Engineer: This site on a bacterial DUF1285 domain-containing protein mixes greasy side chains with charged groups and exposed loop backbone. How does a binder cover the grease without stranding polar atoms away from water?

The target sequence is: MLAQIETREANSTARQPWNPAHCGDVDIRIASDGTWYHEGRPFQREQLVKLFASVLRREADGHYYLLTPAEKMRIQVDDAPFVAVQLEQIPEPEPSLLFTTNLGEQVVADADHPIRVEFDPATGEPRPYIHFRDNLDALINRSVYLELVELGELFEQHGRRHLGVTSQGVRFDLGCIDE

The starting three-helix minibinder, our initial baseline, is: QSFIRFLLKFIYTEDIEEALEEFEEEYKKFVERNDKLLDDIDEDEDDENKREYLTYRRETMISFFSYIIELFKKQ

Predicted complex (target, then binder):
Amino acid sequence: MLAQIETREANSTARQPWNPAHCGDVDIRIASDGTWYHEGRPFQREQLVKLFASVLRREADGHYYLLTPAEKMRIQVDDAPFVAVQLEQIPEPEPSLLFTTNLGEQVVADADHPIRVEFDPATGEPRPYIHFRDNLDALINRSVYLELVELGELFEQHGRRHLGVTSQGVRFDLGCIDE
Amino acid sequence: QSFIRFLLKFIYTEDIEEALEEFEEEYKKFVERNDKLLDDIDEDEDDENKREYLTYRRETMISFFSYIIELFKKQ
């Protein structure tokens, strides 16, 4: 059901015909752990989270919006709006990495859905992401990130050793491992 | 009017069935208003882009309502 609505969104031009003029703010926040809050209170119903996620968009201004045929309302997202909670290796027809989000949506890492790792400048801690759809990312949780590291293979880039994973024939850099 | 603020009532309601009935009423009002706008398009000033937009918006809202009903019925 969710994918049926988003099928019209997967064709990016199909969303433009209903770009509503009304733009406001609503006190909704998505925390880094994927919990949705309204006025500081967590959503208690997973179905409601899935409903709002189905109309969630990130626009070119970098802000996040809930978009319906009638209105567009800005919300807050602390880090990424989704969390990748599961990783599966698919060996055929081409070796691939399949991620599943906290809301049950799936994405294969490839050139259009890259894995990227950012590093906290103060602590050096990795903040890994996978691009999911329409400028929406999922933060890769700790256990899945450790699985990625275990799958990693060394490669050299600019004279330094890096750890990488490959999916759909594309190598994704997990970062430099030189001390 | 504000479908997002209306949907937020689902956070707080103890009676999902009543909330769905209220949503259905708002959905019907939206569709009726959209149909009136379609009917009001002047034949002499017919705007194919406006007709296409209103038709697409109507169909999308119907799909959105159907999704919401199915989502909460499968609980």

Analyst: We can weigh that through substitutions in the binder. Every structure and binding outcome here is computed rather than measured.

Engineer: In helix 3, T60 rests against target W18 and P69. Is binding preserved, improved or reduced following T60N?

Analyst: Preserved, by prediction. Asparagine keeps target P69 and exchanges W18 for I5, suggesting that another small polar residue can serve here.

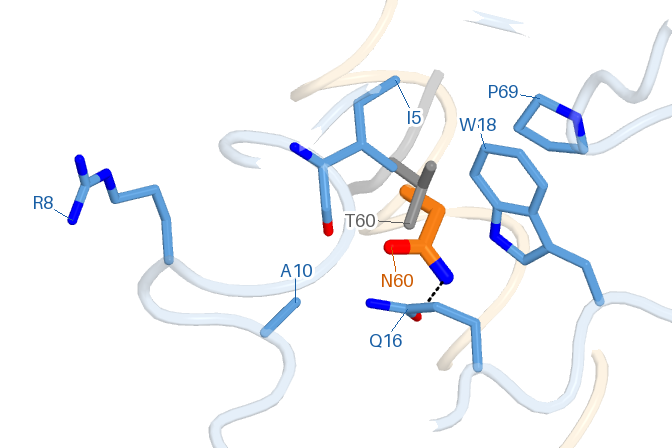
T60N near target I5, W18 and P69, with the old side chain gray, the new one orange and target residues blue. In every panel, a dashed line is a polar contact in that particular model; some don't hold up in repeat predictions, and the text doesn't count them.

Engineer: E59, also in helix 3, only grazes target R8. Does E59P outperform the baseline?

Analyst: No, it is predicted to underperform. Proline makes no lasting target contact, and binder F30 loses target A70. Lacking a backbone NH, proline probably distorts the helix.

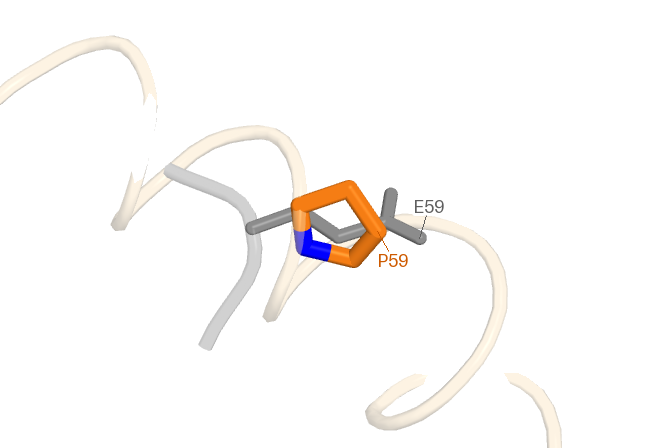
E59P, with the old binder laid onto the new pose and no target residue close enough to draw.

Engineer: R57 in helix 3 leans on target P69. What would you anticipate from R57M?

Analyst: A decline in predicted binding. Methionine finds no steady partner, while binder F30, F64 and Y67 lose target A70, T68 and L51, respectively. Arginine may help seat the whole helix.

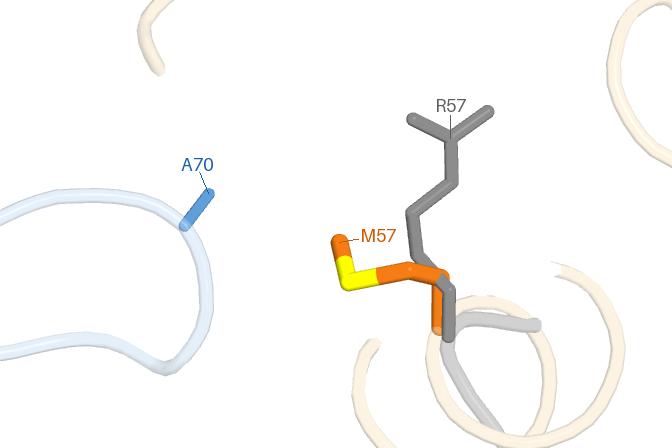
R57M near target A70, with the old binder laid onto the new pose.

Engineer: F64 in helix 3 lies against target L51 and T68. How would you describe the impact of F64G?

Analyst: Strongly negative in the prediction, which no longer places the binder with any confidence. Glycine probably both empties a hydrophobic contact and loosens the helix.

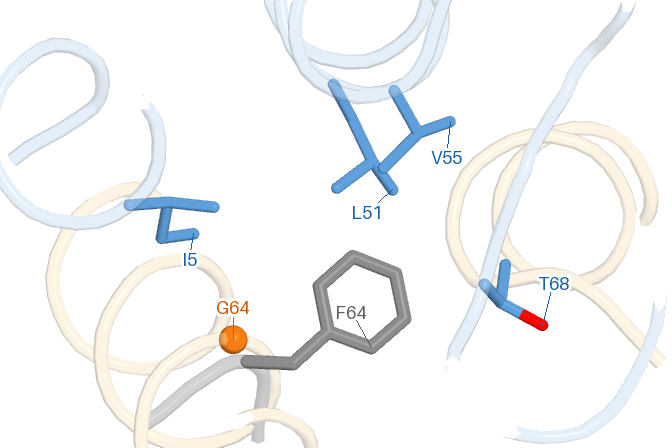
F64G laid onto the earlier design's pose, near target I5, L51, V55 and T68.

Engineer: F10 in helix 1 touches target L48 and hydrogen-bonds through its backbone to target R45, which I16 in helix 2 also touches. Does F10V with I16N help or harm?

Analyst: Neither, really, as modelled. V10 has no stable contact, while N16 hydrogen-bonds to target R45. Gains and losses may cancel, but the substitutions cannot be judged separately.

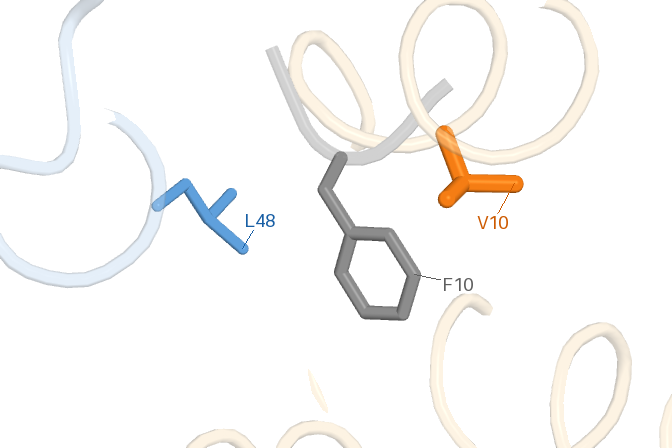
F10V beside target L48.

Engineer: F3 in helix 1 touches target A70, and its backbone bonds to target E71. Should F3Q keep, gain or lose binding?

Analyst: It is expected to keep it. Glutamine retains both interactions, although binder Y12 no longer lies against target H38. The ring seems dispensable, which fits a hydrogen bond made by backbone.

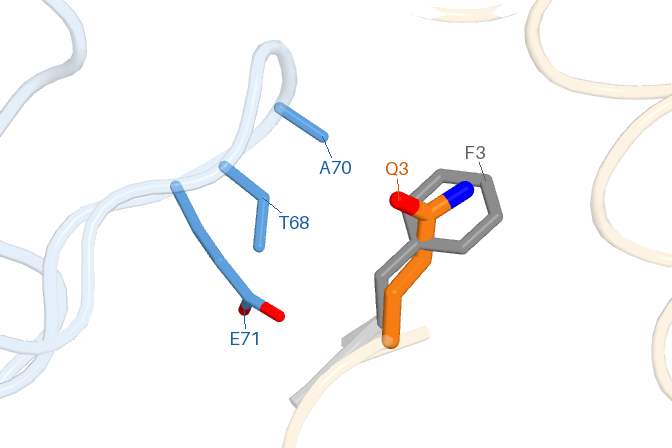
F3Q beside target T68, A70 and E71.

Engineer: Back to R57, against target P69. Is binding preserved, improved or reduced following R57N?

Analyst: Reduced, the prediction says. Asparagine still touches target P69, so the contacts don't explain it. Since methionine also falls short, arginine's reach or charge may matter.

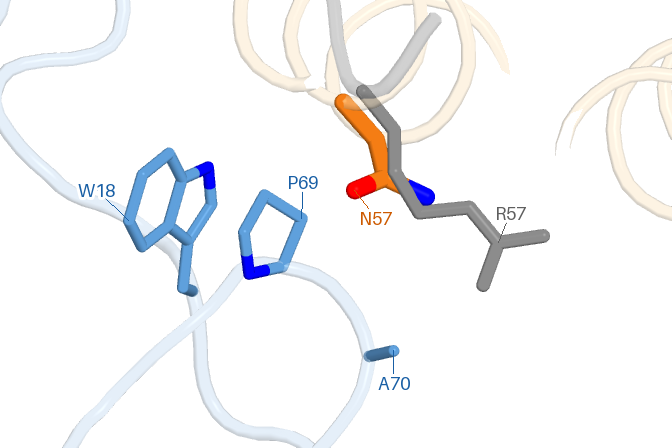
R57N near target W18, P69 and A70.

Engineer: I68 in helix 3 meets target L51. Does I68A outperform the baseline?

Analyst: Yes, it is predicted to, and it becomes the baseline. Alanine still touches target L51. Binder I4 trades target T68 for F52, and binder Y53 and Y56 engage target P69, though Y12 and F30 lose some packing. A small, helix-favoring residue may let the surfaces settle together.

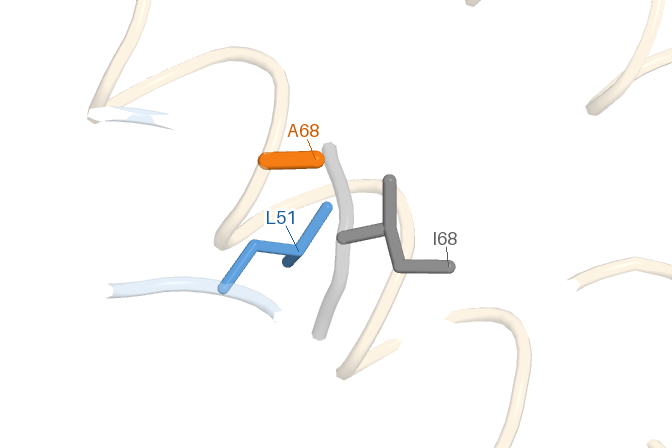
I68A beside target L51.

Engineer: F72 in helix 3 just brushes target R45 and L48. What would you anticipate from F72L?

Analyst: An improvement in predicted binding, so it is carried forward too. Leucine has no steady target contact, but binder Y12, Y56 and M61 gain packing against target H38, T7 and A70, respectively. The benefit looks indirect, perhaps from shedding an awkward ring.

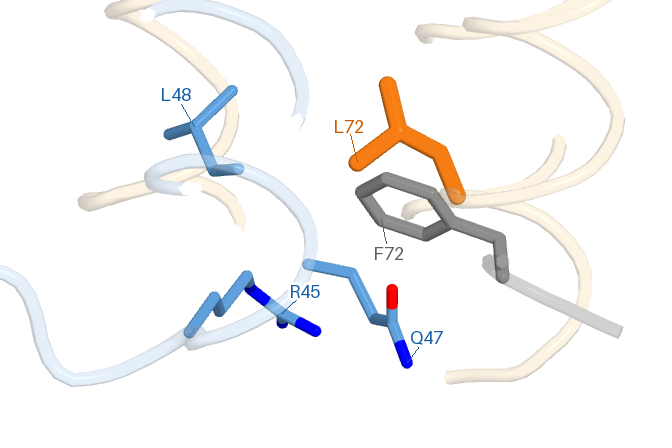
F72L near target R45, Q47 and L48.

Engineer: I11 in helix 1 contacts target H38, F43 and L48. Y53 in helix 3 touches target W18 and bonds to the P69 backbone. What is the impact of I11D with Y53R?

Analyst: Positive, by prediction, and both join the baseline. D11 stays against target F43 and L48 and hydrogen-bonds to the backbone of Q44 and R45. R53 lies on target P17, while binder Y12 lets go of target H38. A carboxylate suits exposed backbone NH groups, a plausible reason, but neither substitution can take sole credit.

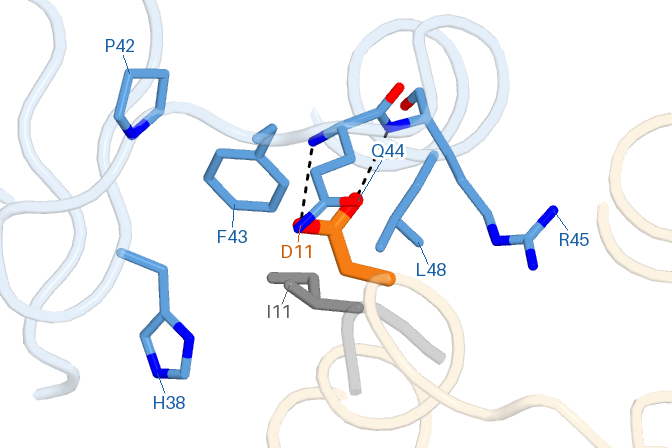
I11D among target H38, F43, Q44, R45 and L48.

Engineer: F10 now holds only its backbone bond to target R45. Does F10Y help or harm?

Analyst: It harms predicted binding. The bond survives, and binder Y12 and I16 even gain contact with target Q44 and R45. The contacts offer no explanation.

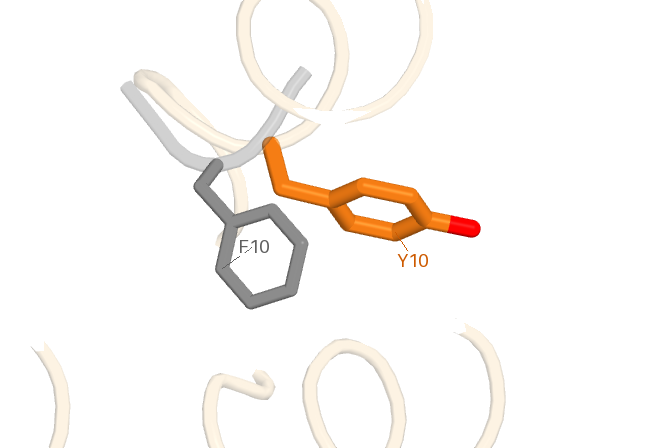
F10Y, with no target residue near enough to draw.

Engineer: R53 rests on target P17. Should R53K keep, gain or lose binding?

Analyst: It is expected to keep it, and arginine stays. Lysine also reaches target P17, and binder I16 touches target R45. Either long, positive side chain seems adequate.

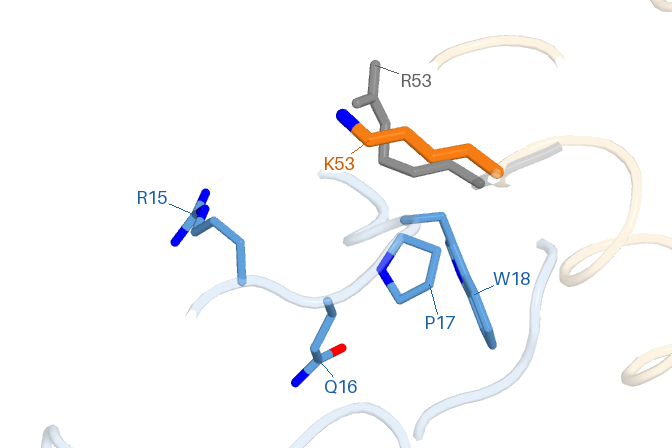
R53K near target R15, Q16, P17 and W18.

Engineer: L7 in helix 1 nestles against target L51 and F52, and R53 against P17. Is binding preserved, improved or reduced following L7M with R53L?

Analyst: Reduced, as computed. M7 keeps the same partners, and L53 adds target W18 to P17. Methionine's flexibility or the lost charge could be responsible, but the pair leaves that open.

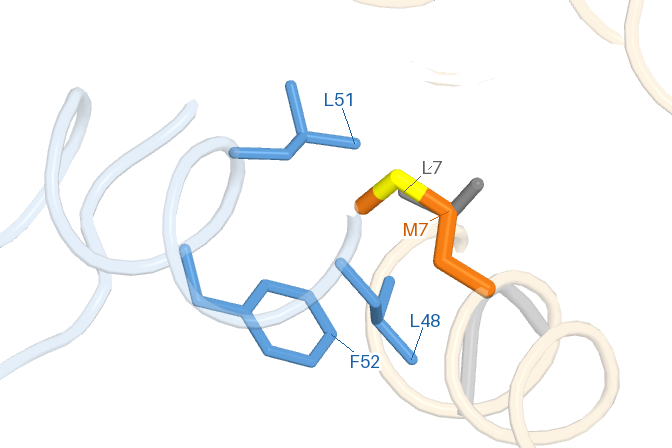
L7M beside target L48, L51 and F52.

Engineer: Again take F10, with its backbone bond to target R45. Does F10W outperform the baseline?

Analyst: No, it is predicted to underperform. Tryptophan keeps the bond and adds packing against target R45 and L48, while binder I4 loses target T68. Together with tyrosine, this suggests that outgrowing phenylalanine is costly.

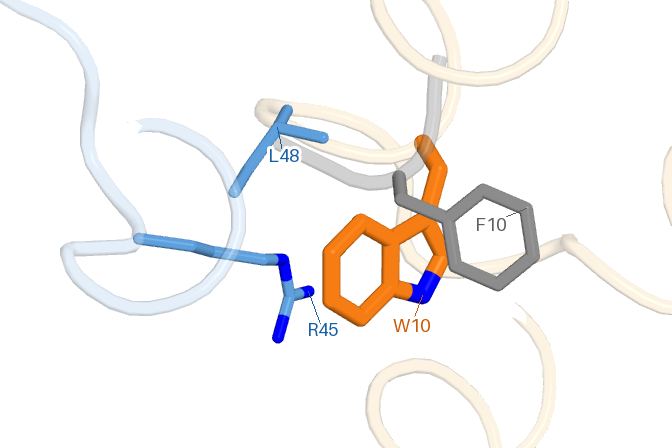
F10W beside target R45 and L48.

Engineer: F10 has that same backbone bond, and K74, in the binder's tail, skims target Q47. What would you anticipate from F10Y with K74R?

Analyst: A predicted decline. Y10 keeps the bond, and R74 still only skims target Q47. Since F10Y alone also falls short, tyrosine is the likelier cause, with no rescue from arginine.

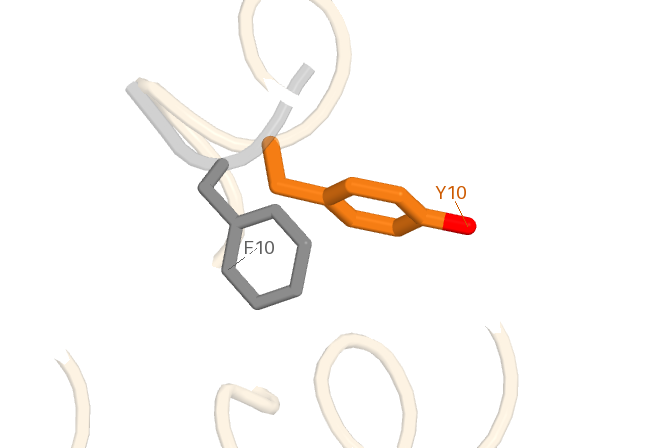
F10Y in the candidate that also carries K74R, with no target residue within drawing range.

Engineer: S2, in the binder's opening loop, hydrogen-bonds to target E71, and T60 touches target W18 and P69. What is the impact of S2R with T60D?

Analyst: Negligible, by prediction, so the baseline stands. R2 scarcely reaches target E71 despite their opposite charges, and D60 keeps only target P69. Binder R5 and L8 also lose target D25 and I28. The contacts don't explain why these losses are tolerated.

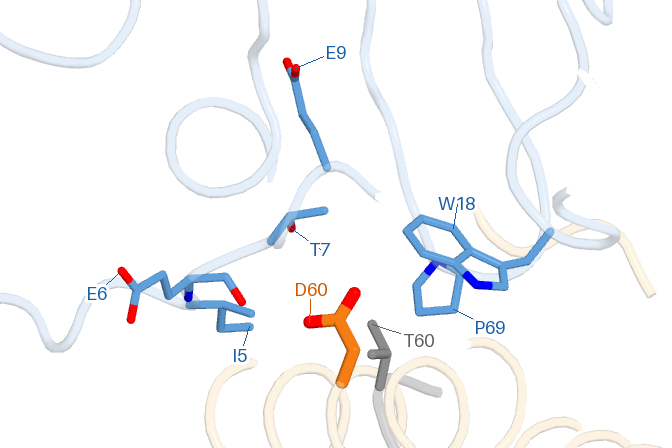
T60D near target I5, E9, W18 and P69.

Engineer: Which design comes out best overall?

Analyst: The one carrying I11D, Y53R, I68A and F72L. Its predicted binding is far better than the starting design's, and its modelled interface is confident.

Its sequence is: QSFIRFLLKFDYTEDIEEALEEFEEEYKKFVERNDKLLDDIDEDEDDENKRERLTYRRETMISFFSYAIELLKKQ

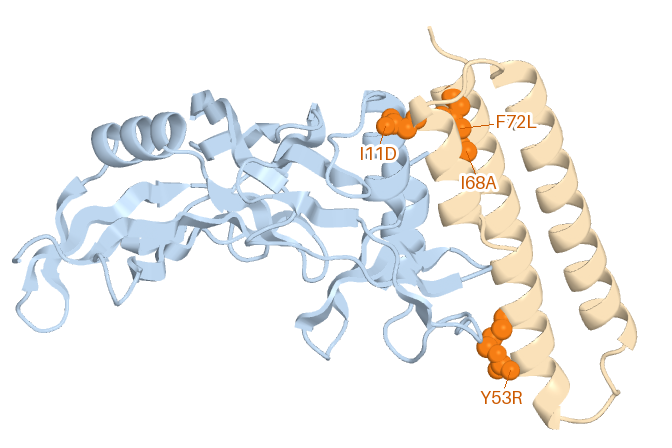
The final complex, with the target pale blue, the binder pale orange and side chains that differ from the start as orange spheres.

Engineer: What does this target want from a binder?

Analyst: The predictions favor hydrophobic cover for target L51, F52 and their neighbors, supplied by binder I4, L7, L8, F64, Y67 and L71. Of those, only F64 is substituted alone, and removing its side chain is very costly. Nearby, less bulk is favored: alanine at binder position 68 and leucine at 72.

Around that patch, the modelled binder bonds through its backbone to target E71 and R45, and D11 engages the backbone of target Q44 and R45. Along target P17, W18 and P69, the predictions favor arginine at binder position 57 and accept arginine or lysine at 53 and a small polar residue at 60. The evidence for D11 and R53 over the original residues comes from the pair together.

They disfavor proline at binder position 59, glycine at 64, methionine or asparagine at 57, and rings larger than phenylalanine at 10, even when those rings bring extra contacts.